User: The target is a DUF190 domain-containing protein from Legionella.

Target sequence: MQVKVTRVYLSEESPLLPELFNYLHDQKIKGATIYRGVKGFGLSGKTRESSLLDLHFDLPMVLEFFDEPKRVDEVIAHFKDKLEKGRILQWLAEVS

Starting minibinder sequence: GEVKGVYYVLVYHGGRLYQAKAYVDKDLNILKIEYAPDADPSVKRAEEEALRRKIARAKAALAQ

Structure prediction before any mutation:
């Protein structure tokens, strides 16, 4: 089965993280996973890492989900106003 | 007291994801907890426990 895989890069502080995850569950999206990153960087130039010594503890998170391309596109459209440009990575894949 | 930091937790319960945060002072004492808006009492308890554990680990790390 062909799917579109989507990774959304978020901070642990983002209210979008639970909003999107719960929406994916409610819409019965075929699969979703949250990954906690160890360290990363992106378009903002900020480095994010897991550290217990930082008083503003902000962990890099990746919400990954997949379904048929049309269903994924509908999810992205639903959250269009909340999704930051450059925070979404997508590709086509096969689920067997 | 004066807010010097914010700690966040994610709690997975009953197929749903909840987010809570704690505002802390310079000594990492909790000044306020903001629970997830749709959390029932059991979820609120889990959120508070997770926040206190995270902050306790941070306190221990700073003491080293």
């Amino acid at each position: 089965m062909q799917v579109k895989v989507t990774r959304v890069y978020l901070s642990e502080e983002s209210p979008l993280l639970p909003e999107l995850f719960n929406y994916l569950h409610d819409q019965k999206i075929k699969g979703a996973t949250i990954y906690r990153g160890v360290k990363g960087f992106g378009l903002s130039g900020k480095t994010r890492e897991s550290s217990l010594l930082d008083l503003h503890f902000d962990l890099p998170m990746v919400l990954e989900f997949f379904d048929e391309p049309k269903r994924v596109d509908e999810v992205i459209a639903h959250f269009k106003d909340k999704l930051e440009k450059g925070r979404i990575l997508q590709w086509l894949a096969e689920v067997s | 007291g004066e807010v010097k930091g914010v700690y966040y937790v994610l709690v997975y319960h009953g197929g749903r994801l909840y987010q809570a945060k704690a505002y802390v002072d310079k000594d990492l004492n909790i000044l306020k907890i903001e629970y997830a808006p749709d959390a029932d009492p059991s979820v609120k308890r889990a959120e508070e426990e997770a926040l206190r554990r995270k902050i306790a680990r941070a306190k221990a790390a700073l003491a080293q």

Model: All structures and binding changes here are computed predictions, not experimental observations.

User: Which way does affinity move with the binder mutations arginine 16 to asparagine and alanine 58 to leucine?

Model: Downward, by prediction, so the starting design remains the running best. Binder Arg16 rests against target Asn22 and forms a salt bridge with Asp26, while binder Ala58 only grazes target Leu52. The variant has no reliable bound structure. Short, neutral asparagine cannot keep the salt bridge, a plausible cost, though either mutation could be responsible.

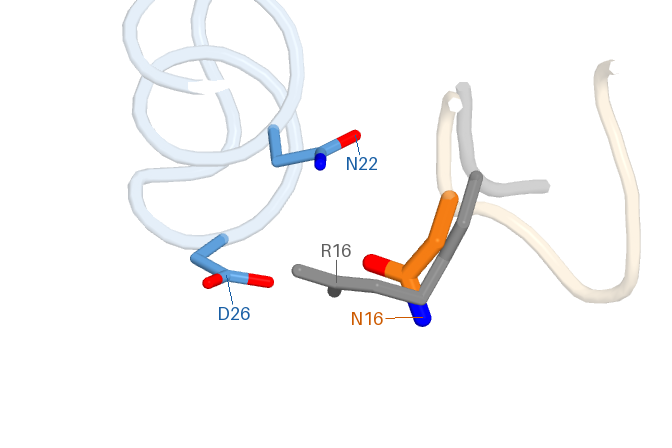
Arginine 16 to asparagine, with the old side chain gray, the new one orange, and target Asn22 and Asp26 blue. Only one of the repeated predictions is pictured each time, with dashes for its possible hydrogen bonds; some don't hold up in repeat predictions, and the text doesn't count them.

User: Leucine 17 to tyrosine with arginine 57 to glutamine would impair recognition of the target. True?

Model: True, predicted recognition is severely impaired. Binder Leu17 nestles against target Pro18 and Phe21, with a backbone hydrogen bond to Asn22, whereas binder Arg57 hardly reaches target Leu52. No convincing complex emerges, but tyrosine may be too bulky for leucine's place.

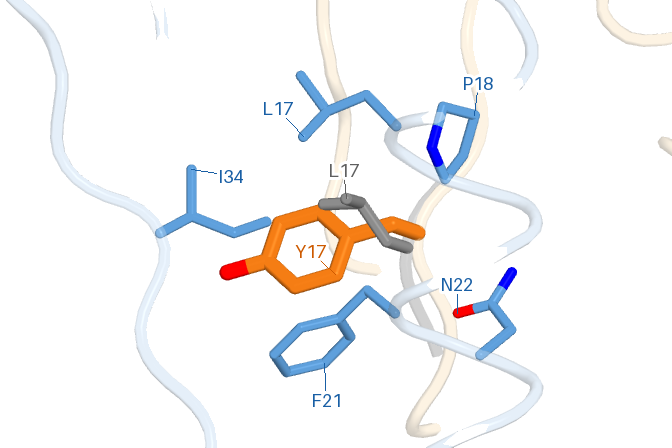
Leucine 17 to tyrosine, with target Leu17, Pro18, Phe21 and Asn22.

User: Does the variant with tyrosine 8 to arginine, leucine 28 to phenylalanine and alanine 58 to lysine bind less well than the running best?

Model: Yes, it is predicted to bind less well. Binder Tyr8, on the first strand, lies against target Glu12 and Glu13; the other mutated positions merely brush the target. Arginine might seem suited to those glutamates, yet the variant's placement is uncertain, and the contacts do not identify the cause.

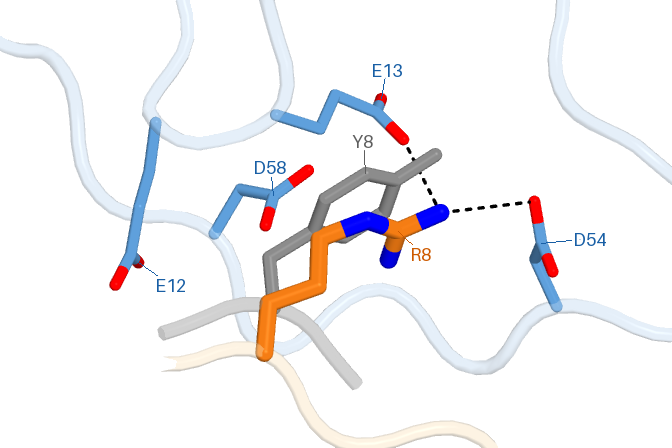
Tyrosine 8 to arginine, with target Glu12, Glu13, Asp54 and Asp58.

User: Does leucine 17 to phenylalanine alone make this binder stickier?

Model: No, it is modelled as less sticky, with no dependable binding arrangement. This isolates position 17, on the binder's second strand. Phenylalanine is also hydrophobic, so the surface at target Pro18 and Phe21 probably prefers leucine's smaller, branched shape to a rigid ring.

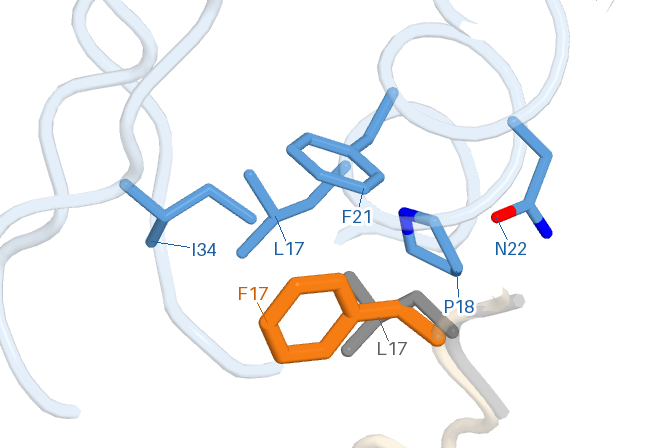
Leucine 17 to phenylalanine, with target Pro18, Phe21, Asn22 and Ile34.

User: Where does affinity go with tyrosine 12 to phenylalanine, arginine 16 to histidine and leucine 17 to tyrosine?

Model: Sharply downward, in the prediction. Binder Tyr12 and Leu17 both lean on target Phe21, and binder Arg16 pairs with target Asp26. The new contacts are unresolved, but another ring at 17 and the likely loss of charge at 16 could both contribute.

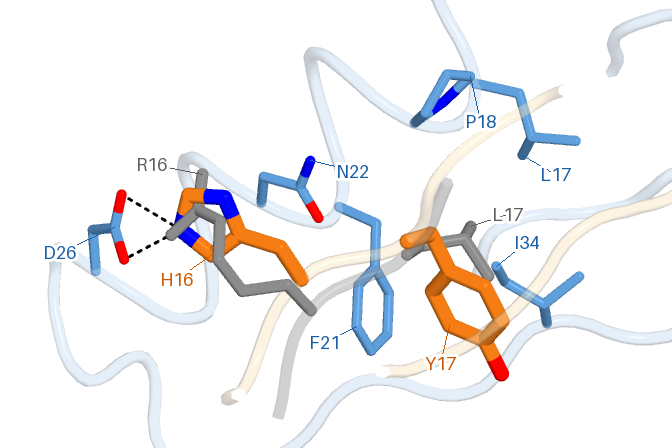
Leucine 17 to tyrosine and arginine 16 to histidine, with target Pro18, Phe21, Asn22 and Asp26.

User: Lysine 54 to valine with arginine 57 to glutamate would impair recognition. True?

Model: True, recognition is expected to suffer. On the binder's helix, Lys54 forms a salt bridge with target Glu12; valine instead meets target Phe57. Binder position 57 still only skims target Leu52. Hydrogen bonds appear from binder Val6, Tyr7 and Tyr8 to target Phe57, Asp54 and Glu13, respectively. Apparently they cannot offset losing the bridge or making the binder more negative near an acidic surface.

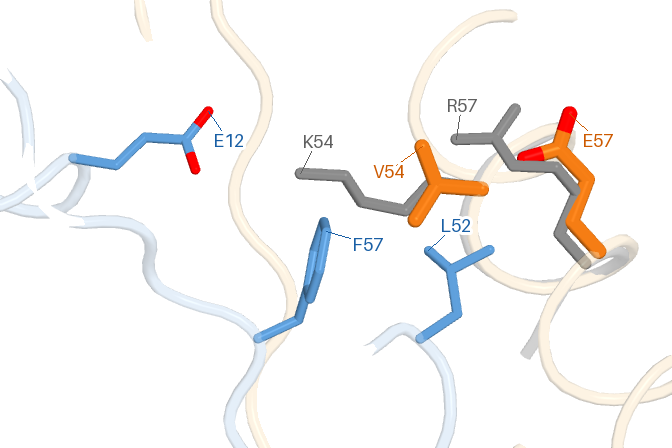
Lysine 54 to valine and arginine 57 to glutamate, with target Glu12, Leu52 and Phe57.

User: Does the variant with lysine 4 to arginine, tyrosine 8 to arginine and alanine 58 to valine bind less well than the running best?

Model: Yes, computed binding is weaker, without a trustworthy docking position. Binder Lys4 and Ala58 are peripheral, while Tyr8 sits against target Glu12 and Glu13. Arginine at 8 again accompanies a decline, which makes it suspect without isolating it.

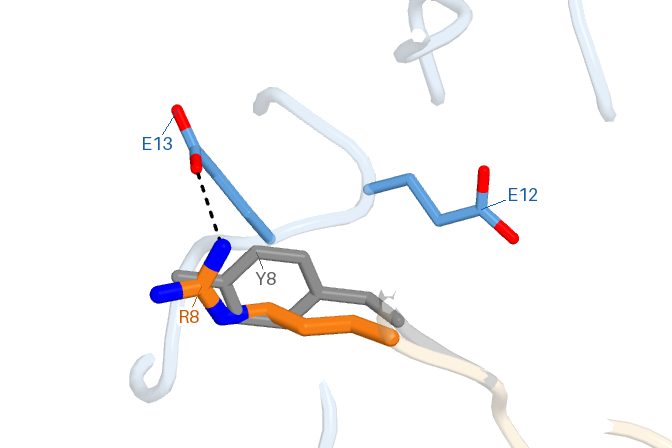
Tyrosine 8 to arginine, with target Glu12 and Glu13.

User: Do leucine 10 to glutamate and glutamine 19 to aspartate make the binder stickier?

Model: No, far less sticky by prediction, with no clear bound arrangement. Binder Leu10 touches target Leu17, and binder Gln19 hydrogen-bonds to the backbone of target Glu12 and Ser14. Glutamate would put charge into a hydrophobic contact, while aspartate is shorter than glutamine and lacks its hydrogen-bond donor.

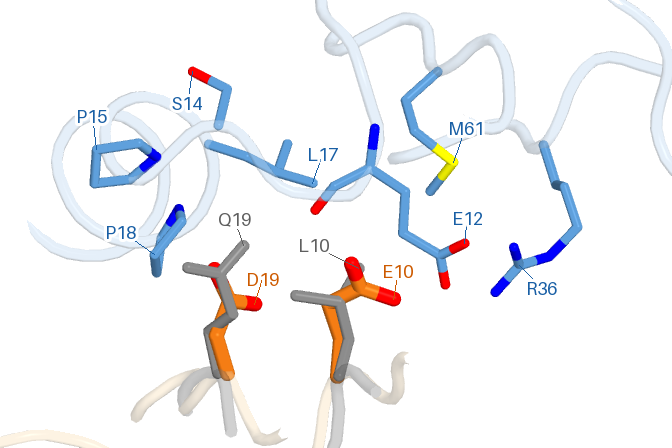
Glutamine 19 to aspartate and leucine 10 to glutamate, with target Glu12, Ser14 and Leu17.

User: Which way does affinity move with tyrosine 8 to lysine, arginine 16 to asparagine and glutamine 19 to tyrosine?

Model: Predicted affinity falls steeply. The binder gives up the ring against target Glu12 and Glu13, the charge paired with target Asp26, and the amide bonded to the target's backbone. Without a credible new structure, their shares cannot be separated.

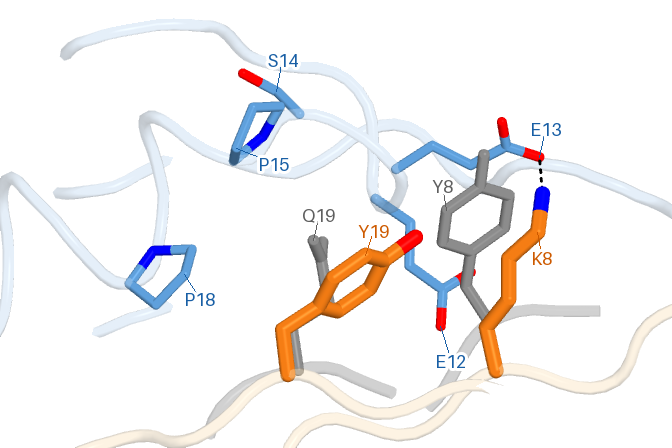
Glutamine 19 to tyrosine and tyrosine 8 to lysine, with target Glu12, Glu13 and Ser14.

User: Tyrosine 7 to alanine with lysine 26 to isoleucine would impair recognition. True?

Model: Not true; predicted recognition improves, and this becomes the running best. Binder Ala7 keeps tyrosine's contact with target Phe57. In a binder loop, Lys26 has no lasting partner, but Ile26 settles against target Leu55. The binder also shifts: its Val24 reaches target Phe57, its Lys4 pairs backbone to backbone with target Leu55, and its Gln19 adds a hydrogen bond to the backbone of target Glu13. Less bulk at 7 and a hydrophobic side chain at 26 may together allow a closer fit.

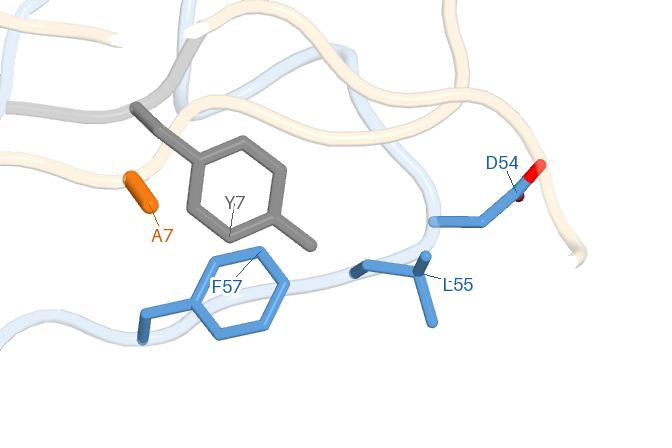
Tyrosine 7 to alanine, with target Asp54, Leu55 and Phe57.

User: Does the lysine 54 to histidine variant bind less well than this running best?

Model: Yes, far less well in the prediction, and it cannot be placed reliably. Binder Lys54 bridges to target Glu12, despite the like charge of target Arg36 nearby. Histidine is shorter and mostly neutral, so, as with valine, losing that bridge is a likely explanation.

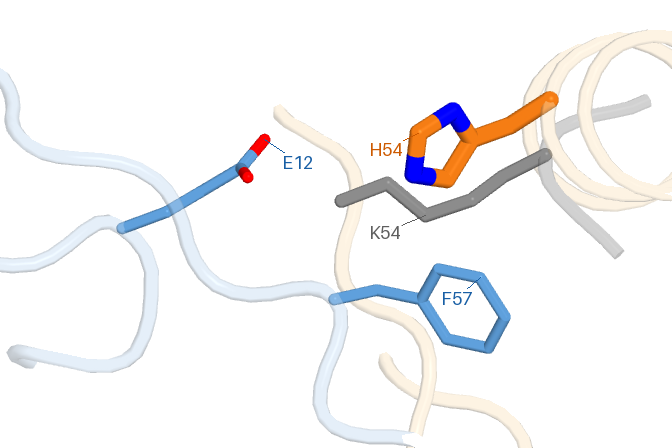
Lysine 54 to histidine, with target Glu12 and Phe57.

User: Do leucine 17 to tryptophan and glutamine 19 to methionine make the binder stickier?

Model: No, it is expected to be much less sticky. The new geometry is uncertain, but tryptophan probably crowds leucine's site on target Pro18 and Phe21, and methionine cannot replace glutamine's hydrogen bonds to the backbone of target Glu12, Glu13 and Ser14.

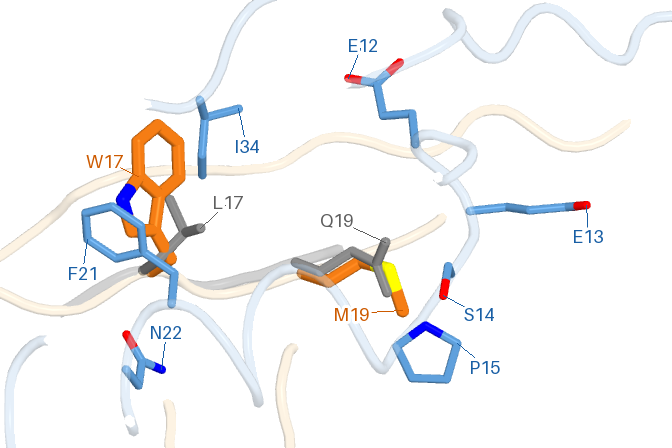
Glutamine 19 to methionine and leucine 17 to tryptophan, with target Glu12, Glu13, Ser14 and Phe21.

User: Where does affinity go with tyrosine 8 to histidine?

Model: Upward, as computed, so the mutation joins the running best. Binder Tyr8 lies against target Glu13. His8 retains that contact and also meets target Asp58, adding hydrogen bonds to it, including a backbone one. The compact, polar ring seems to suit these acidic loops.

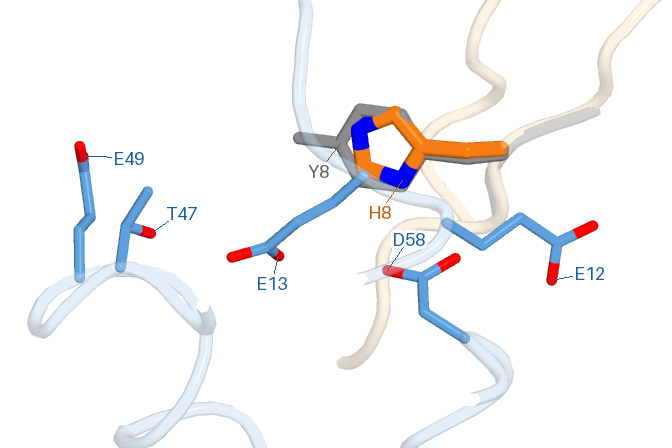
Tyrosine 8 to histidine, with target Glu12, Glu13 and Asp58.

User: Histidine 8 to methionine, tyrosine 12 to arginine and arginine 16 to leucine would impair recognition. True?

Model: True, modelled recognition drops greatly, leaving no well-defined complex. Methionine lacks histidine's polar ring for target Asp58, arginine replaces the aromatic partner of target Phe21, and leucine cannot form a salt bridge with target Asp26. Any of these could matter.

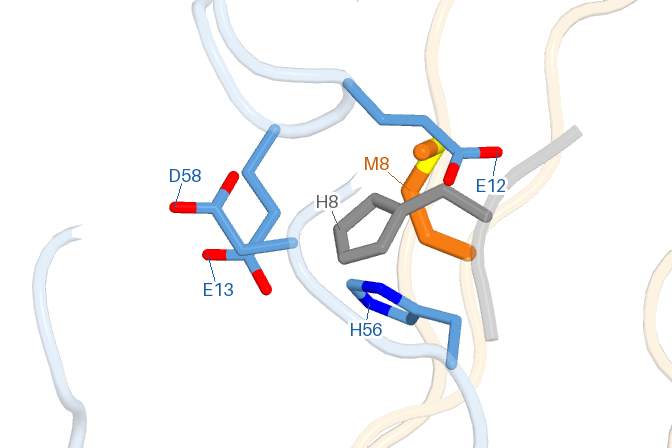
Histidine 8 to methionine, with target Glu13, His56 and Asp58.

User: Do valine 6 to isoleucine, tyrosine 12 to tryptophan and leucine 28 to phenylalanine make the binder stickier?

Model: Yes, stickier by prediction, and all are carried into the running best. Binder Ile6 keeps valine's contact with target Leu53. Binder Trp12 extends from target Phe21 to His25, and binder Phe28 covers target Leu55 as well as Phe57. Binder Lys54 also gains a salt bridge with target Asp58, and both touches target Phe57 and hydrogen-bonds to its backbone. Larger hydrophobic side chains plausibly fill the interface better, though none earns individual credit.

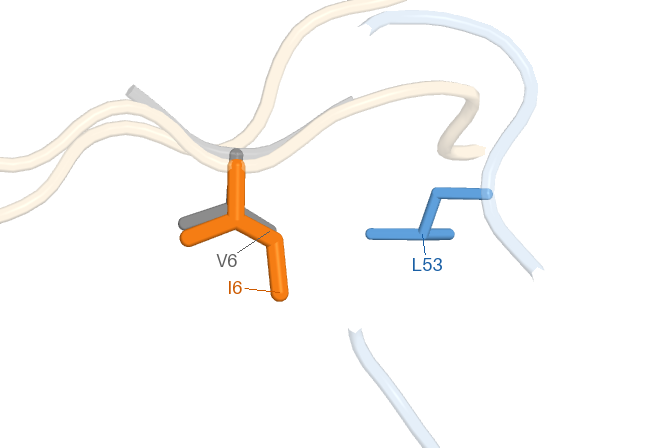
Valine 6 to isoleucine, with target Leu53.

User: Does the variant with alanine 7 to leucine and glutamine 19 to tyrosine bind less well than the running best?

Model: Yes, predicted binding is far weaker, with no settled placement. Binder Ala7 adjoins target Phe57, where leucine may be too large. Binder Gln19 bonds to the backbone of target Glu12 through Ser14 and touches Pro18, a fit tyrosine is unlikely to reproduce.

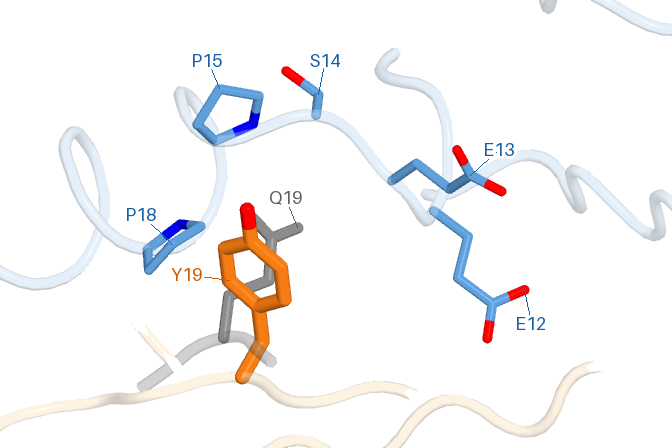
Glutamine 19 to tyrosine, with target Glu12, Glu13, Ser14 and Pro18.

User: Which design is best overall, and what does this target want from a binder?

Model: The best combines valine 6 to isoleucine, tyrosine 7 to alanine, tyrosine 8 to histidine, tyrosine 12 to tryptophan, lysine 26 to isoleucine and leucine 28 to phenylalanine. It is predicted to bind far better than the start, with a confidently modelled interface.

Its sequence: GEVKGIAHVLVWHGGRLYQAKAYVDIDFNILKIEYAPDADPSVKRAEEEALRRKIARAKAALAQ

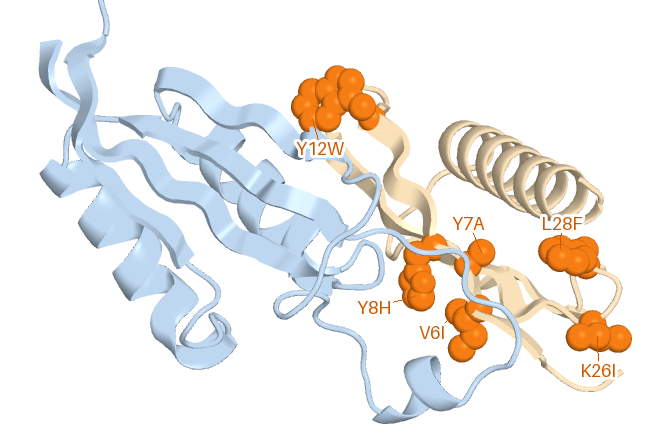
The final complex, with the target pale blue, the binder pale orange and the changed side chains as orange spheres.

The predictions favor hydrophobic coverage of the target loop bearing Leu53, Leu55 and Phe57, supplied by binder Ile6, Val24, Ile26, Phe28, Ile55 and Ala58, with a small Ala7. On the target helix, they favor binder Leu10 against target Leu17, binder Leu17 against Pro18 and Phe21, and binder Trp12 across Phe21 and His25.

The favored polar partners are binder His8 for target Asp58, binder Gln19 for the backbone of target Glu12 through Ser14, and the binder's long, positive Lys54 for target Glu12 and Asp58. Binder Arg16 stays against target Asn22, although its salt bridge with Asp26 is absent from the final model.

The clearest things to avoid in the binder are an aromatic ring at 17 and losing lysine at 54, each supported by a single mutation. The predictions also disfavor replacing Arg16 or Gln19, charge at 10 or 12, and long, flexible side chains at 8, though that evidence comes only from combined mutations.